# Nanobody mutations against a Providencia DUF6953 family protein

Target, a DUF6953 family protein from Providencia: MSIEVTEKYVALWLYNEVINTPFLYRDNAVKHIRALFGDDFIYTTKSGKLGISLKVMNEFRKINQRGIKWDHRKQGWKIS

Starting nanobody, numbered sequentially along the chain: QVQLVESGGGLVQPGGSLRLSCAASGFPLSNALMSWVRQAPGEGFEWVSSIFPNGVTADGDSAKGRFTTSRDDAKNTLYLQMSNLQPEDTGVYYCATLRPVGSRLILLSWGQGTQVTVSS

All structures and binding effects here are computed rather than measured, and may be mistaken.

Trial 1. A58L+S103I is applied to the starting design, the first template. Binder Ala58 in CDR2 grazes target Leu12, and Ser103 in CDR3 shares a backbone hydrogen bond with target Val5. Predicted affinity is severely compromised. No reliable pose emerges; either larger side chain may crowd its site.

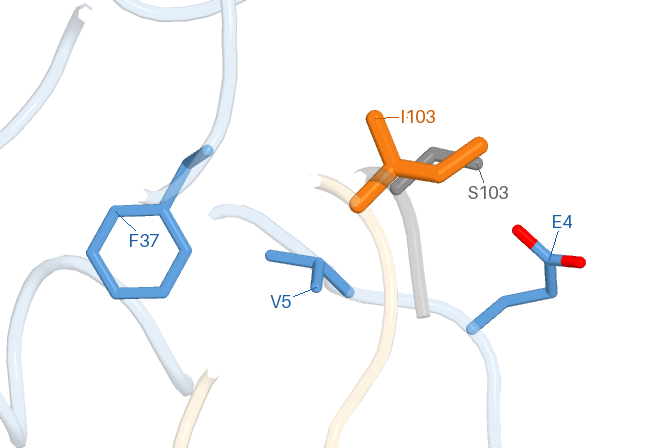
S103I beside target Glu4, Val5 and Phe37, with the old side chain gray, the new one orange and target residues blue. The close-ups each come from a single predicted structure, whose polar contacts are dashed; the description keeps to bonds found in a majority of the models.

Trial 2. I106V shortens a CDR3 side chain that rests on target Ser2. Given this mutation, the binder is predicted to bind about as well as before, and the template is unchanged. Valine only brushes target Met1 and Ser2, suggesting that the extra carbon of isoleucine contributes little.

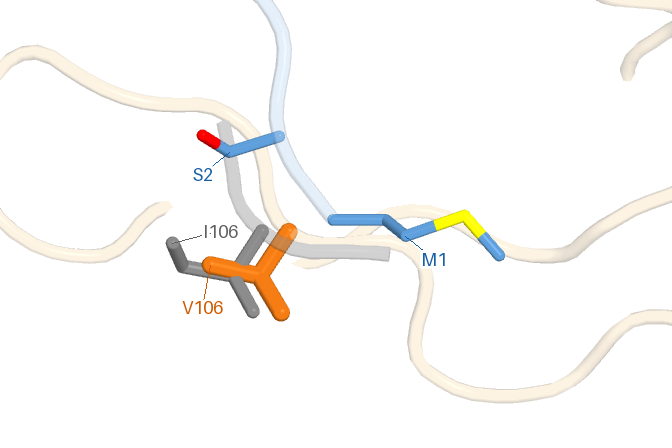
I106V beside target Met1 and Ser2.

Trial 3. R104L replaces a CDR3 arginine that hydrogen-bonds to target Ser2, including its backbone, and lies against Ser2, Ile3 and Glu4. The mutation lowers predicted affinity, and the pose becomes uncertain. Leucine's side chain cannot donate hydrogen bonds, which probably matters on this partly polar N-terminal segment.

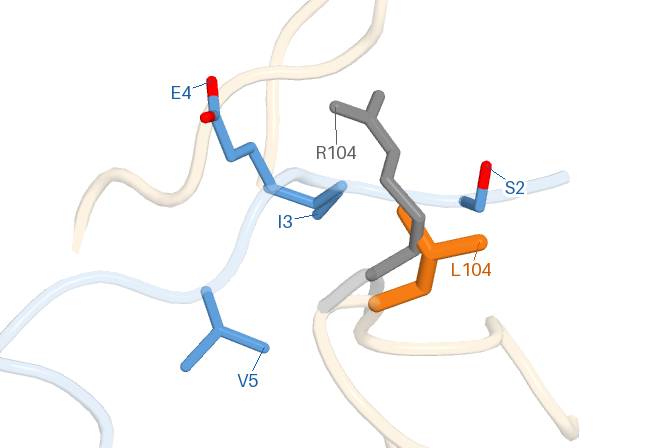
R104L beside target Ser2, Ile3, Glu4 and Val5.

Trial 4. A58M+P100F alters Ala58, at the edge of target Leu12, and CDR3 Pro100, which sits against target Leu36 and Phe37. Introducing the pair is expected to lower binding. No dependable pose results. Both mutations add bulk, and losing proline may also loosen the loop, but their effects cannot be separated.

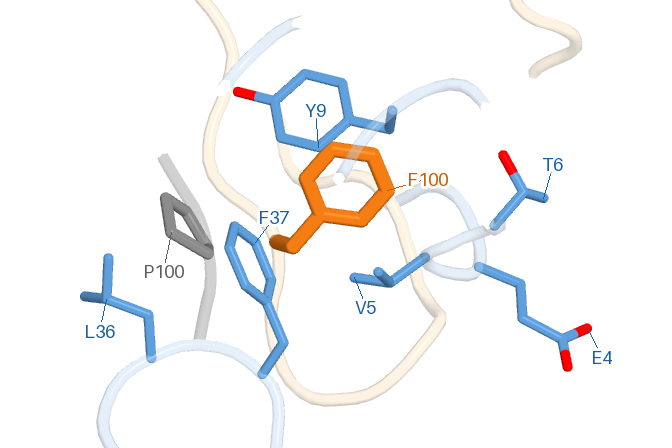
P100F, laid onto the template's pose, with target residues including Tyr9, Leu36 and Phe37.

Trial 5. P53L+I106F changes CDR2 Pro53, in marginal contact with target Asn16 and Ile19, and Ile106, which meets target Ser2. When both enter the template, predicted binding is greatly weakened. The binder has no well-defined placement. CDR2 may depend on proline for its shape, or the aromatic ring may fit poorly at 106.

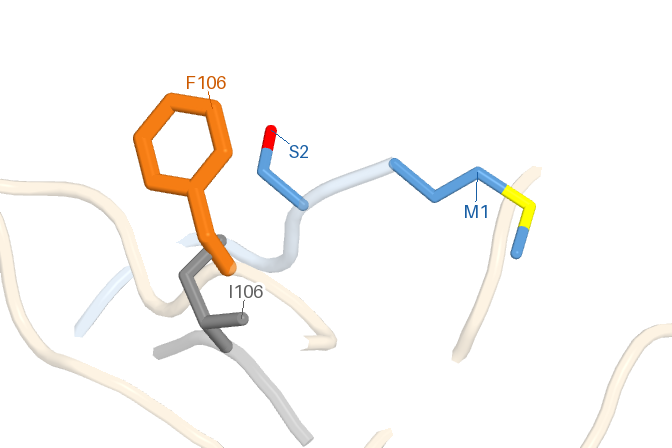
I106F beside target Met1 and Ser2.

Trial 6. L107I affects a CDR3 leucine that covers target Met1 and Ile3 and forms a backbone hydrogen bond with Met1. Modelling indicates a weaker interface, without a trustworthy pose. The two residues are isomers, so shape is the likely cause: isoleucine branches next to the backbone and may disturb the close pairing of the chains.

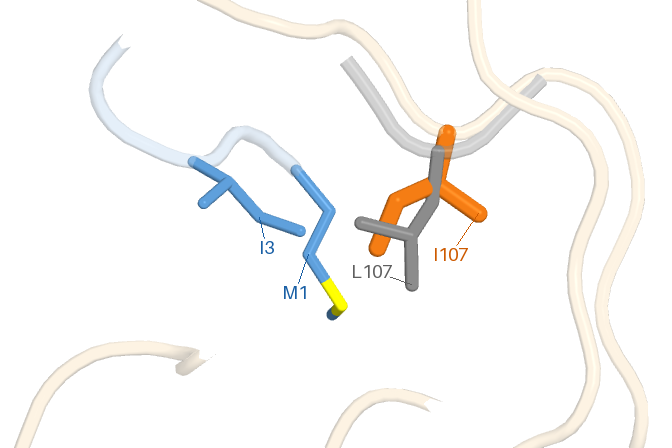
L107I beside target Met1 and Ile3.

Trial 7. L33S+L105V shrinks two leucines. Leu33 in CDR1 touches target Asn16, while Leu105 in CDR3 pairs with the backbone of target Ile3 and nestles against Ile3, Val5 and Tyr9. Predicted affinity is sharply reduced, and the pose is unresolved. Lost nonpolar surface at either site could be responsible.

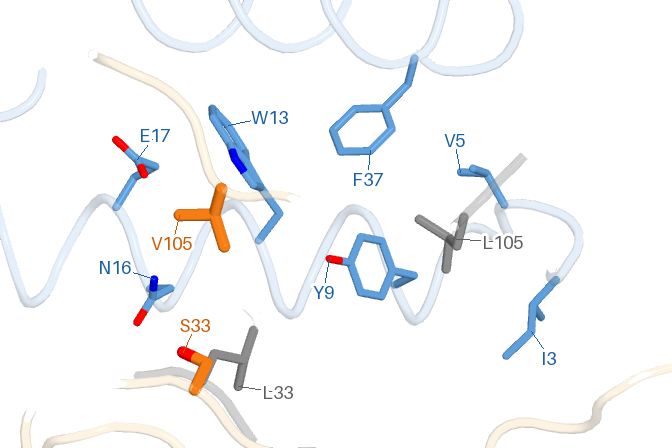
L105V and L33S, laid onto the template's pose, with target residues including Ile3, Val5, Tyr9 and Asn16.

Trial 8. D59V+L108E replaces CDR2 Asp59, whose backbone hydrogen-bonds to target Lys8, and CDR3 Leu108, which has no stable target contact. With this pair the binder is predicted to bind better, and the variant becomes the template. Val59 only skims Lys8, Glu108 remains out of contact, and binder Ile106 eases off target Ser2. The contacts do not explain the gain, and neither mutation can be credited alone.

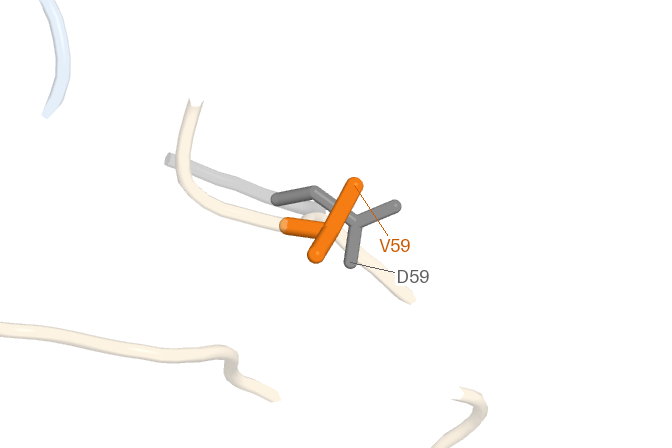
D59V, with no target residue close enough to be drawn.

Trial 9. F52Y+R104Y changes CDR2 Phe52, which spans target Leu12, Tyr15, Asn16, Ile19 and Ile63, and Arg104, which now adds a salt bridge with target Glu4 to its earlier contacts. The pair lowers predicted affinity steeply. No credible pose is found. Removing the arginine's charge and hydrogen bonds is a plausible cause, consistent with trial 3, although the added hydroxyl at 52 may also be unwelcome.

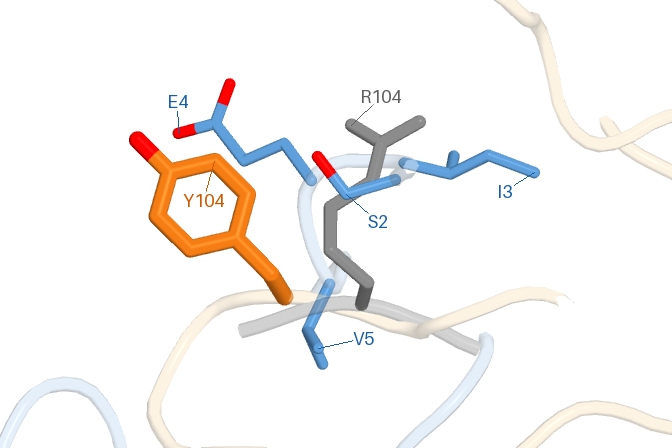
R104Y beside target Ser2, Ile3, Glu4 and Val5.

Trial 10. F52M+L105F alters Phe52, on the target helix bearing Leu12 and Tyr15, and Leu105, against target Ile3, Val5 and Tyr9. Introducing both is predicted to lower binding greatly, and the placement is unreliable. Both sites stay hydrophobic, which points to shape: phenylalanine may overfill the space at 105, or flexible methionine may fit loosely at 52.

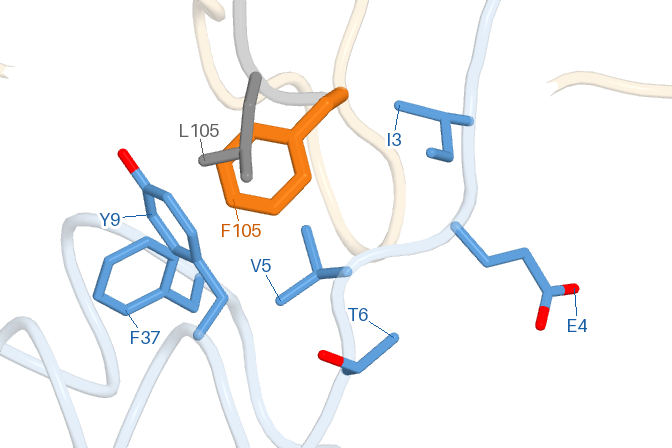
L105F with target residues including Ile3, Val5, Tyr9 and Phe37.

Trial 11. L33G+F52D replaces Leu33, next to target Asn16, and Phe52, which covers the neighboring patch around target Leu12 and Ile19. With both in the template, computed binding is much weaker. The binder adopts a different pose, in which Gly33 makes no lasting contact and Asp52 hydrogen-bonds to target His32 and touches Ala35 and Leu36. The original, largely nonpolar patch probably cannot hold a binder that has lost both hydrophobic groups and gained a charge.

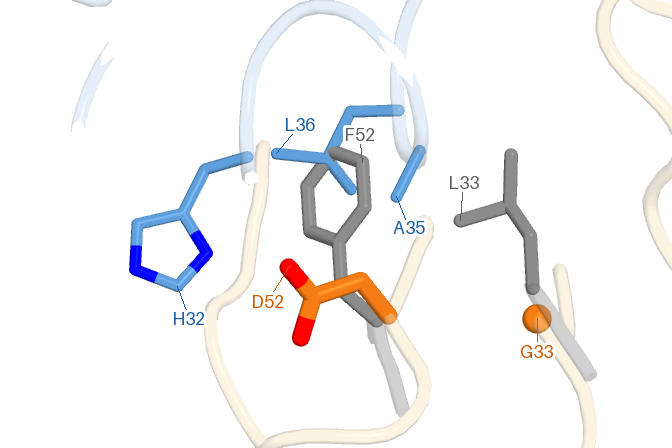
F52D and L33G, with the old binder laid onto the new pose, beside target His32, Ala35 and Leu36.

Trial 12. V56I+S103G changes CDR2 Val56, which leans on target Tyr15 and Asn64, and Ser103, backbone-bonded to target Val5. The model indicates a far weaker interface. Ile56 keeps the same partners, but Gly103 bonds to the backbone of target Leu36 instead. Binder Ala58, Leu98 and Ile106 gain contact with target Leu12, Ile3 and Ser2, respectively, without offsetting the loss. Glycine may let CDR3 rearrange unfavorably, though its effect is not isolated.

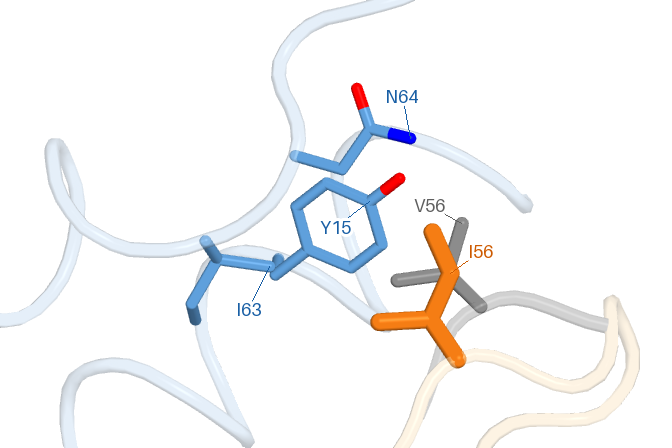
V56I beside target Tyr15, Ile63 and Asn64.

Trial 13. V56L+L105V enlarges Val56, beside target Tyr15 and Asn64, and shortens Leu105, beside target Ile3, Val5 and Tyr9. Predicted affinity is heavily compromised, with no settled pose. L105V is shared with trial 7, so a valine too short for this hydrophobic site is a reasonable suspect, but it is never tested alone.

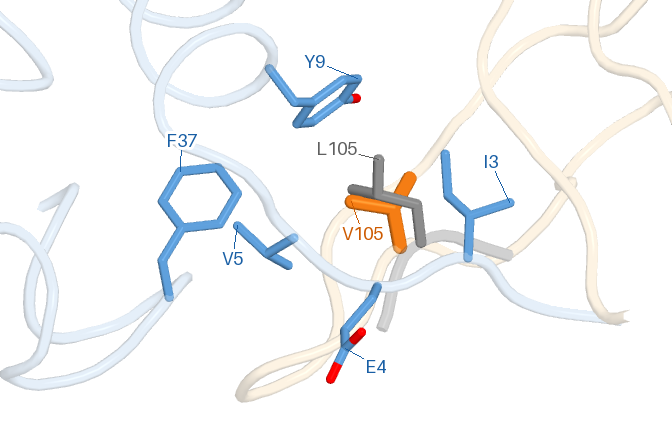
L105V with target residues including Ile3, Val5 and Tyr9.

Trial 14. F52L replaces the ring that contacts target Leu12, Tyr15, Asn16, Ile19 and Ile63. Given this mutation, the binder is expected to bind better, and the variant is the new template. Leu52 retains Leu12, Tyr15 and Asn16 while releasing both isoleucines. Binder Trp47 moves from target Leu12 to Tyr9, and Ala58 settles onto Leu12. Binder Leu33 leaves target Asn16, Asn54 loses its hydrogen bond to target Tyr15, and binder Lys64 approaches the like-charged target Lys8. A compact, branched hydrophobic residue may seat the binder more comfortably against the helix, even with fewer partners.

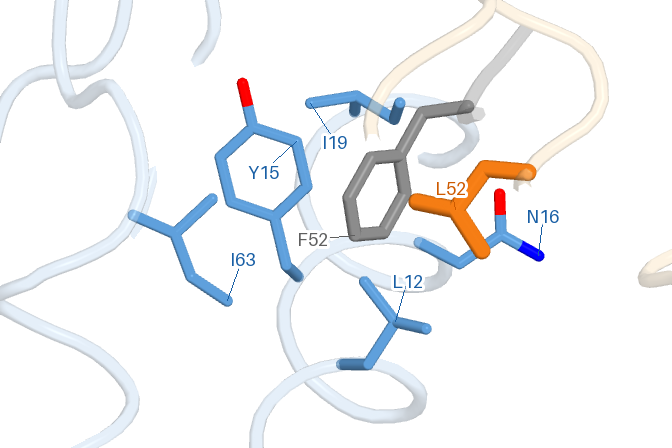
F52L beside target Leu12, Tyr15, Asn16, Ile19 and Ile63.

Trial 15. S103V replaces a serine that now lies only loosely against target Val5, Phe37 and Gly38. This mutation lowers predicted affinity by a wide margin. Valine makes the same light contacts, so these do not account for the loss. Since variants with isoleucine and glycine also fare poorly, the loop may need serine's combination of small size and a hydroxyl.

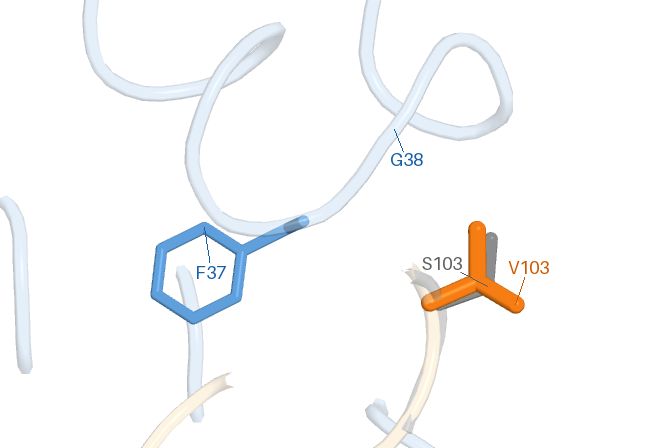
S103V beside target Phe37 and Gly38.

Trial 16. N54R+G102E changes CDR2 Asn54, resting on target Ile19, and CDR3 Gly102, which just reaches target Leu36, Phe37 and Gly38. Introducing the pair is expected to lower binding. Arg54 still meets Ile19, whereas Glu102 has no consistent contact. Neither charge finds a partner, and the loop may be less able to bend without glycine.

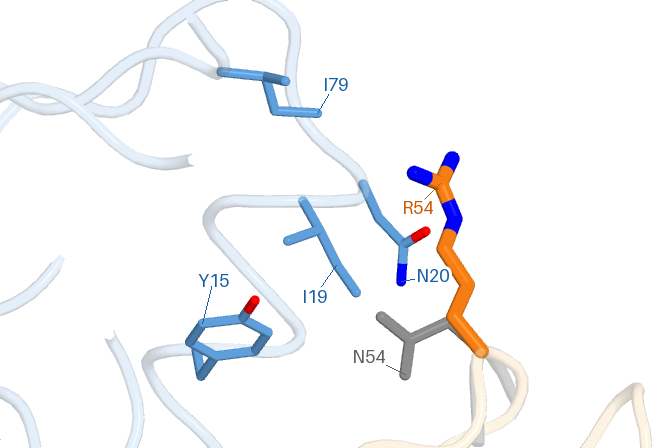
N54R beside target Tyr15, Ile19, Asn20 and Ile79.

Trial 17. P100W replaces the proline lying against target Leu36 and Phe37. When it enters the template, predicted binding is strongly weakened, and no convincing pose remains. Together with trial 4, this suggests that a large aromatic residue cannot reproduce proline's compact fit or its restraint on the loop.

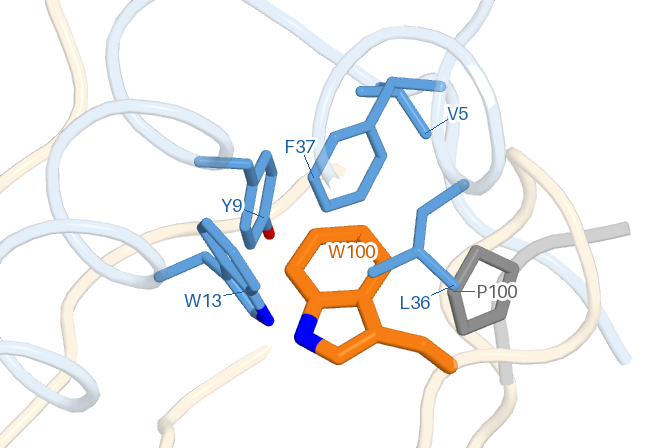
P100W with target residues including Tyr9, Leu36 and Phe37.

Trial 18. S35L+S50T enlarges CDR1 Ser35, faintly touching target Tyr9, and CDR2 Ser50, faintly touching target Tyr9 and Leu12. Modelling indicates a much weaker interface and leaves the pose in doubt. Light contact need not mean spare room, and either larger residue could hold the target helix away.

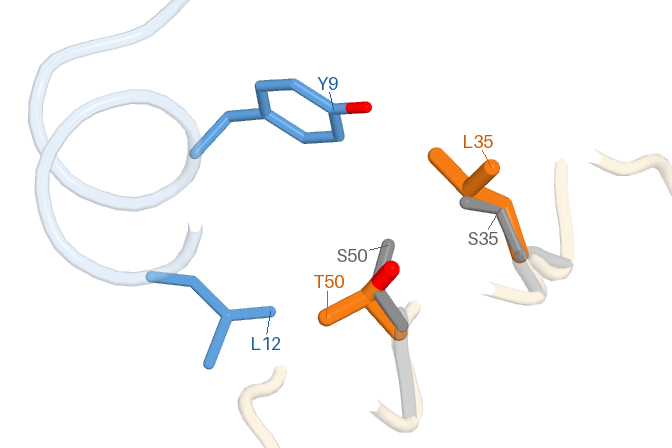
S50T and S35L, laid onto the template's pose, beside target Tyr9 and Leu12.

Trial 19. L33E+I106V changes Leu33, now against target Tyr9, and Ile106, again against target Ser2. Predicted affinity is improved, and both mutations are kept. Glu33 stays against Tyr9 and adds a hydrogen bond to it, while Val106 only brushes target Met1 and Ser2. Binder Asn54 trades its contact with target Ile19 for a hydrogen bond to Tyr15. Ser103 meets target Phe37 and hydrogen-bonds to the Gly38 backbone, and Arg104 no longer lies against target Glu4. I106V alone is neutral on the earlier template, so the likelier source of the gain is glutamate, whose carboxylate suits a tyrosine hydroxyl.

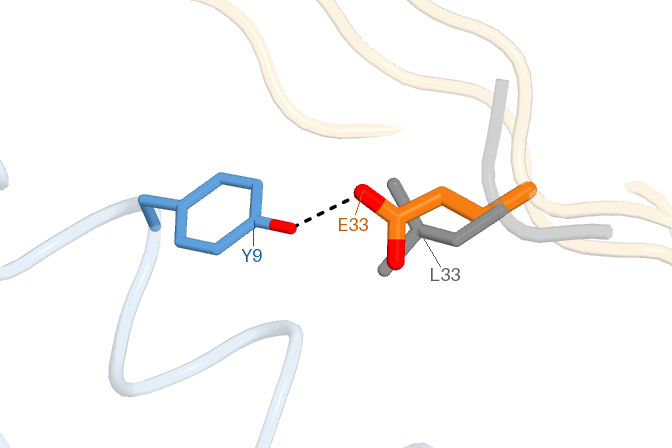
L33E beside target Tyr9.

The best design carries L33E+F52L+D59V+I106V+L108E. It is predicted to bind far better than the start, and its modelled interface is confident.

Final sequence: QVQLVESGGGLVQPGGSLRLSCAASGFPLSNAEMSWVRQAPGEGFEWVSSILPNGVTAVGDSAKGRFTTSRDDAKNTLYLQMSNLQPEDTGVYYCATLRPVGSRLVLESWGQGTQVTVSS

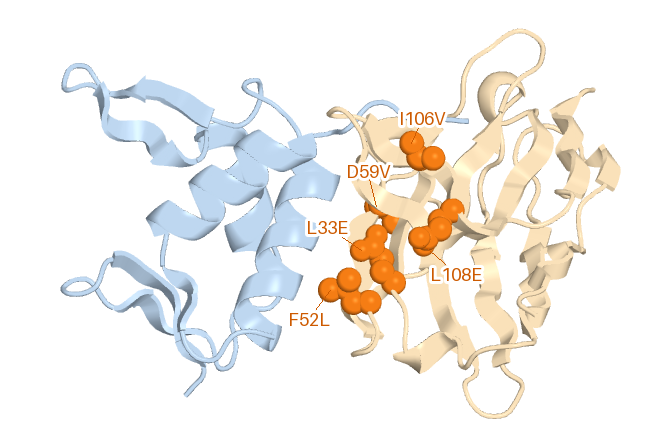
The final complex, with the target pale blue, the binder pale orange and the side chains that differ from the start as orange spheres.

The predictions favor a binder whose CDR3 runs along the target's N-terminus. Binder Leu105 and Leu107 pair with the backbone of target Ile3 and Met1, and Arg104 hydrogen-bonds to target Ser2. Framework Val37, Phe45 and Trp110, though never varied, add hydrophobic cover for target Met1 and Ile3. Against the target's Leu36 to Gly38 stretch, the preferred residues are compact proline at 100 and small, polar serine at 103.

On the target helix, the predictions favor leucine at binder position 52 against Leu12, Tyr15 and Asn16, with hydrogen-bonding partners for the tyrosines: Glu33 for Tyr9 and Asn54 for Tyr15. Binder Trp47 lies against target Lys8 and Tyr9, and Asp61 forms a salt bridge with Lys8. Val59 and Glu108 are favored as a pair for unclear reasons, and position 106 accepts isoleucine or valine.

The predictions most clearly disfavor leucine at 104, isoleucine at 107, valine at 103 and tryptophan at 100. Paired mutations also caution, less conclusively, against resizing Leu105, charging position 52, or adding bulk at 35, 50 and 58.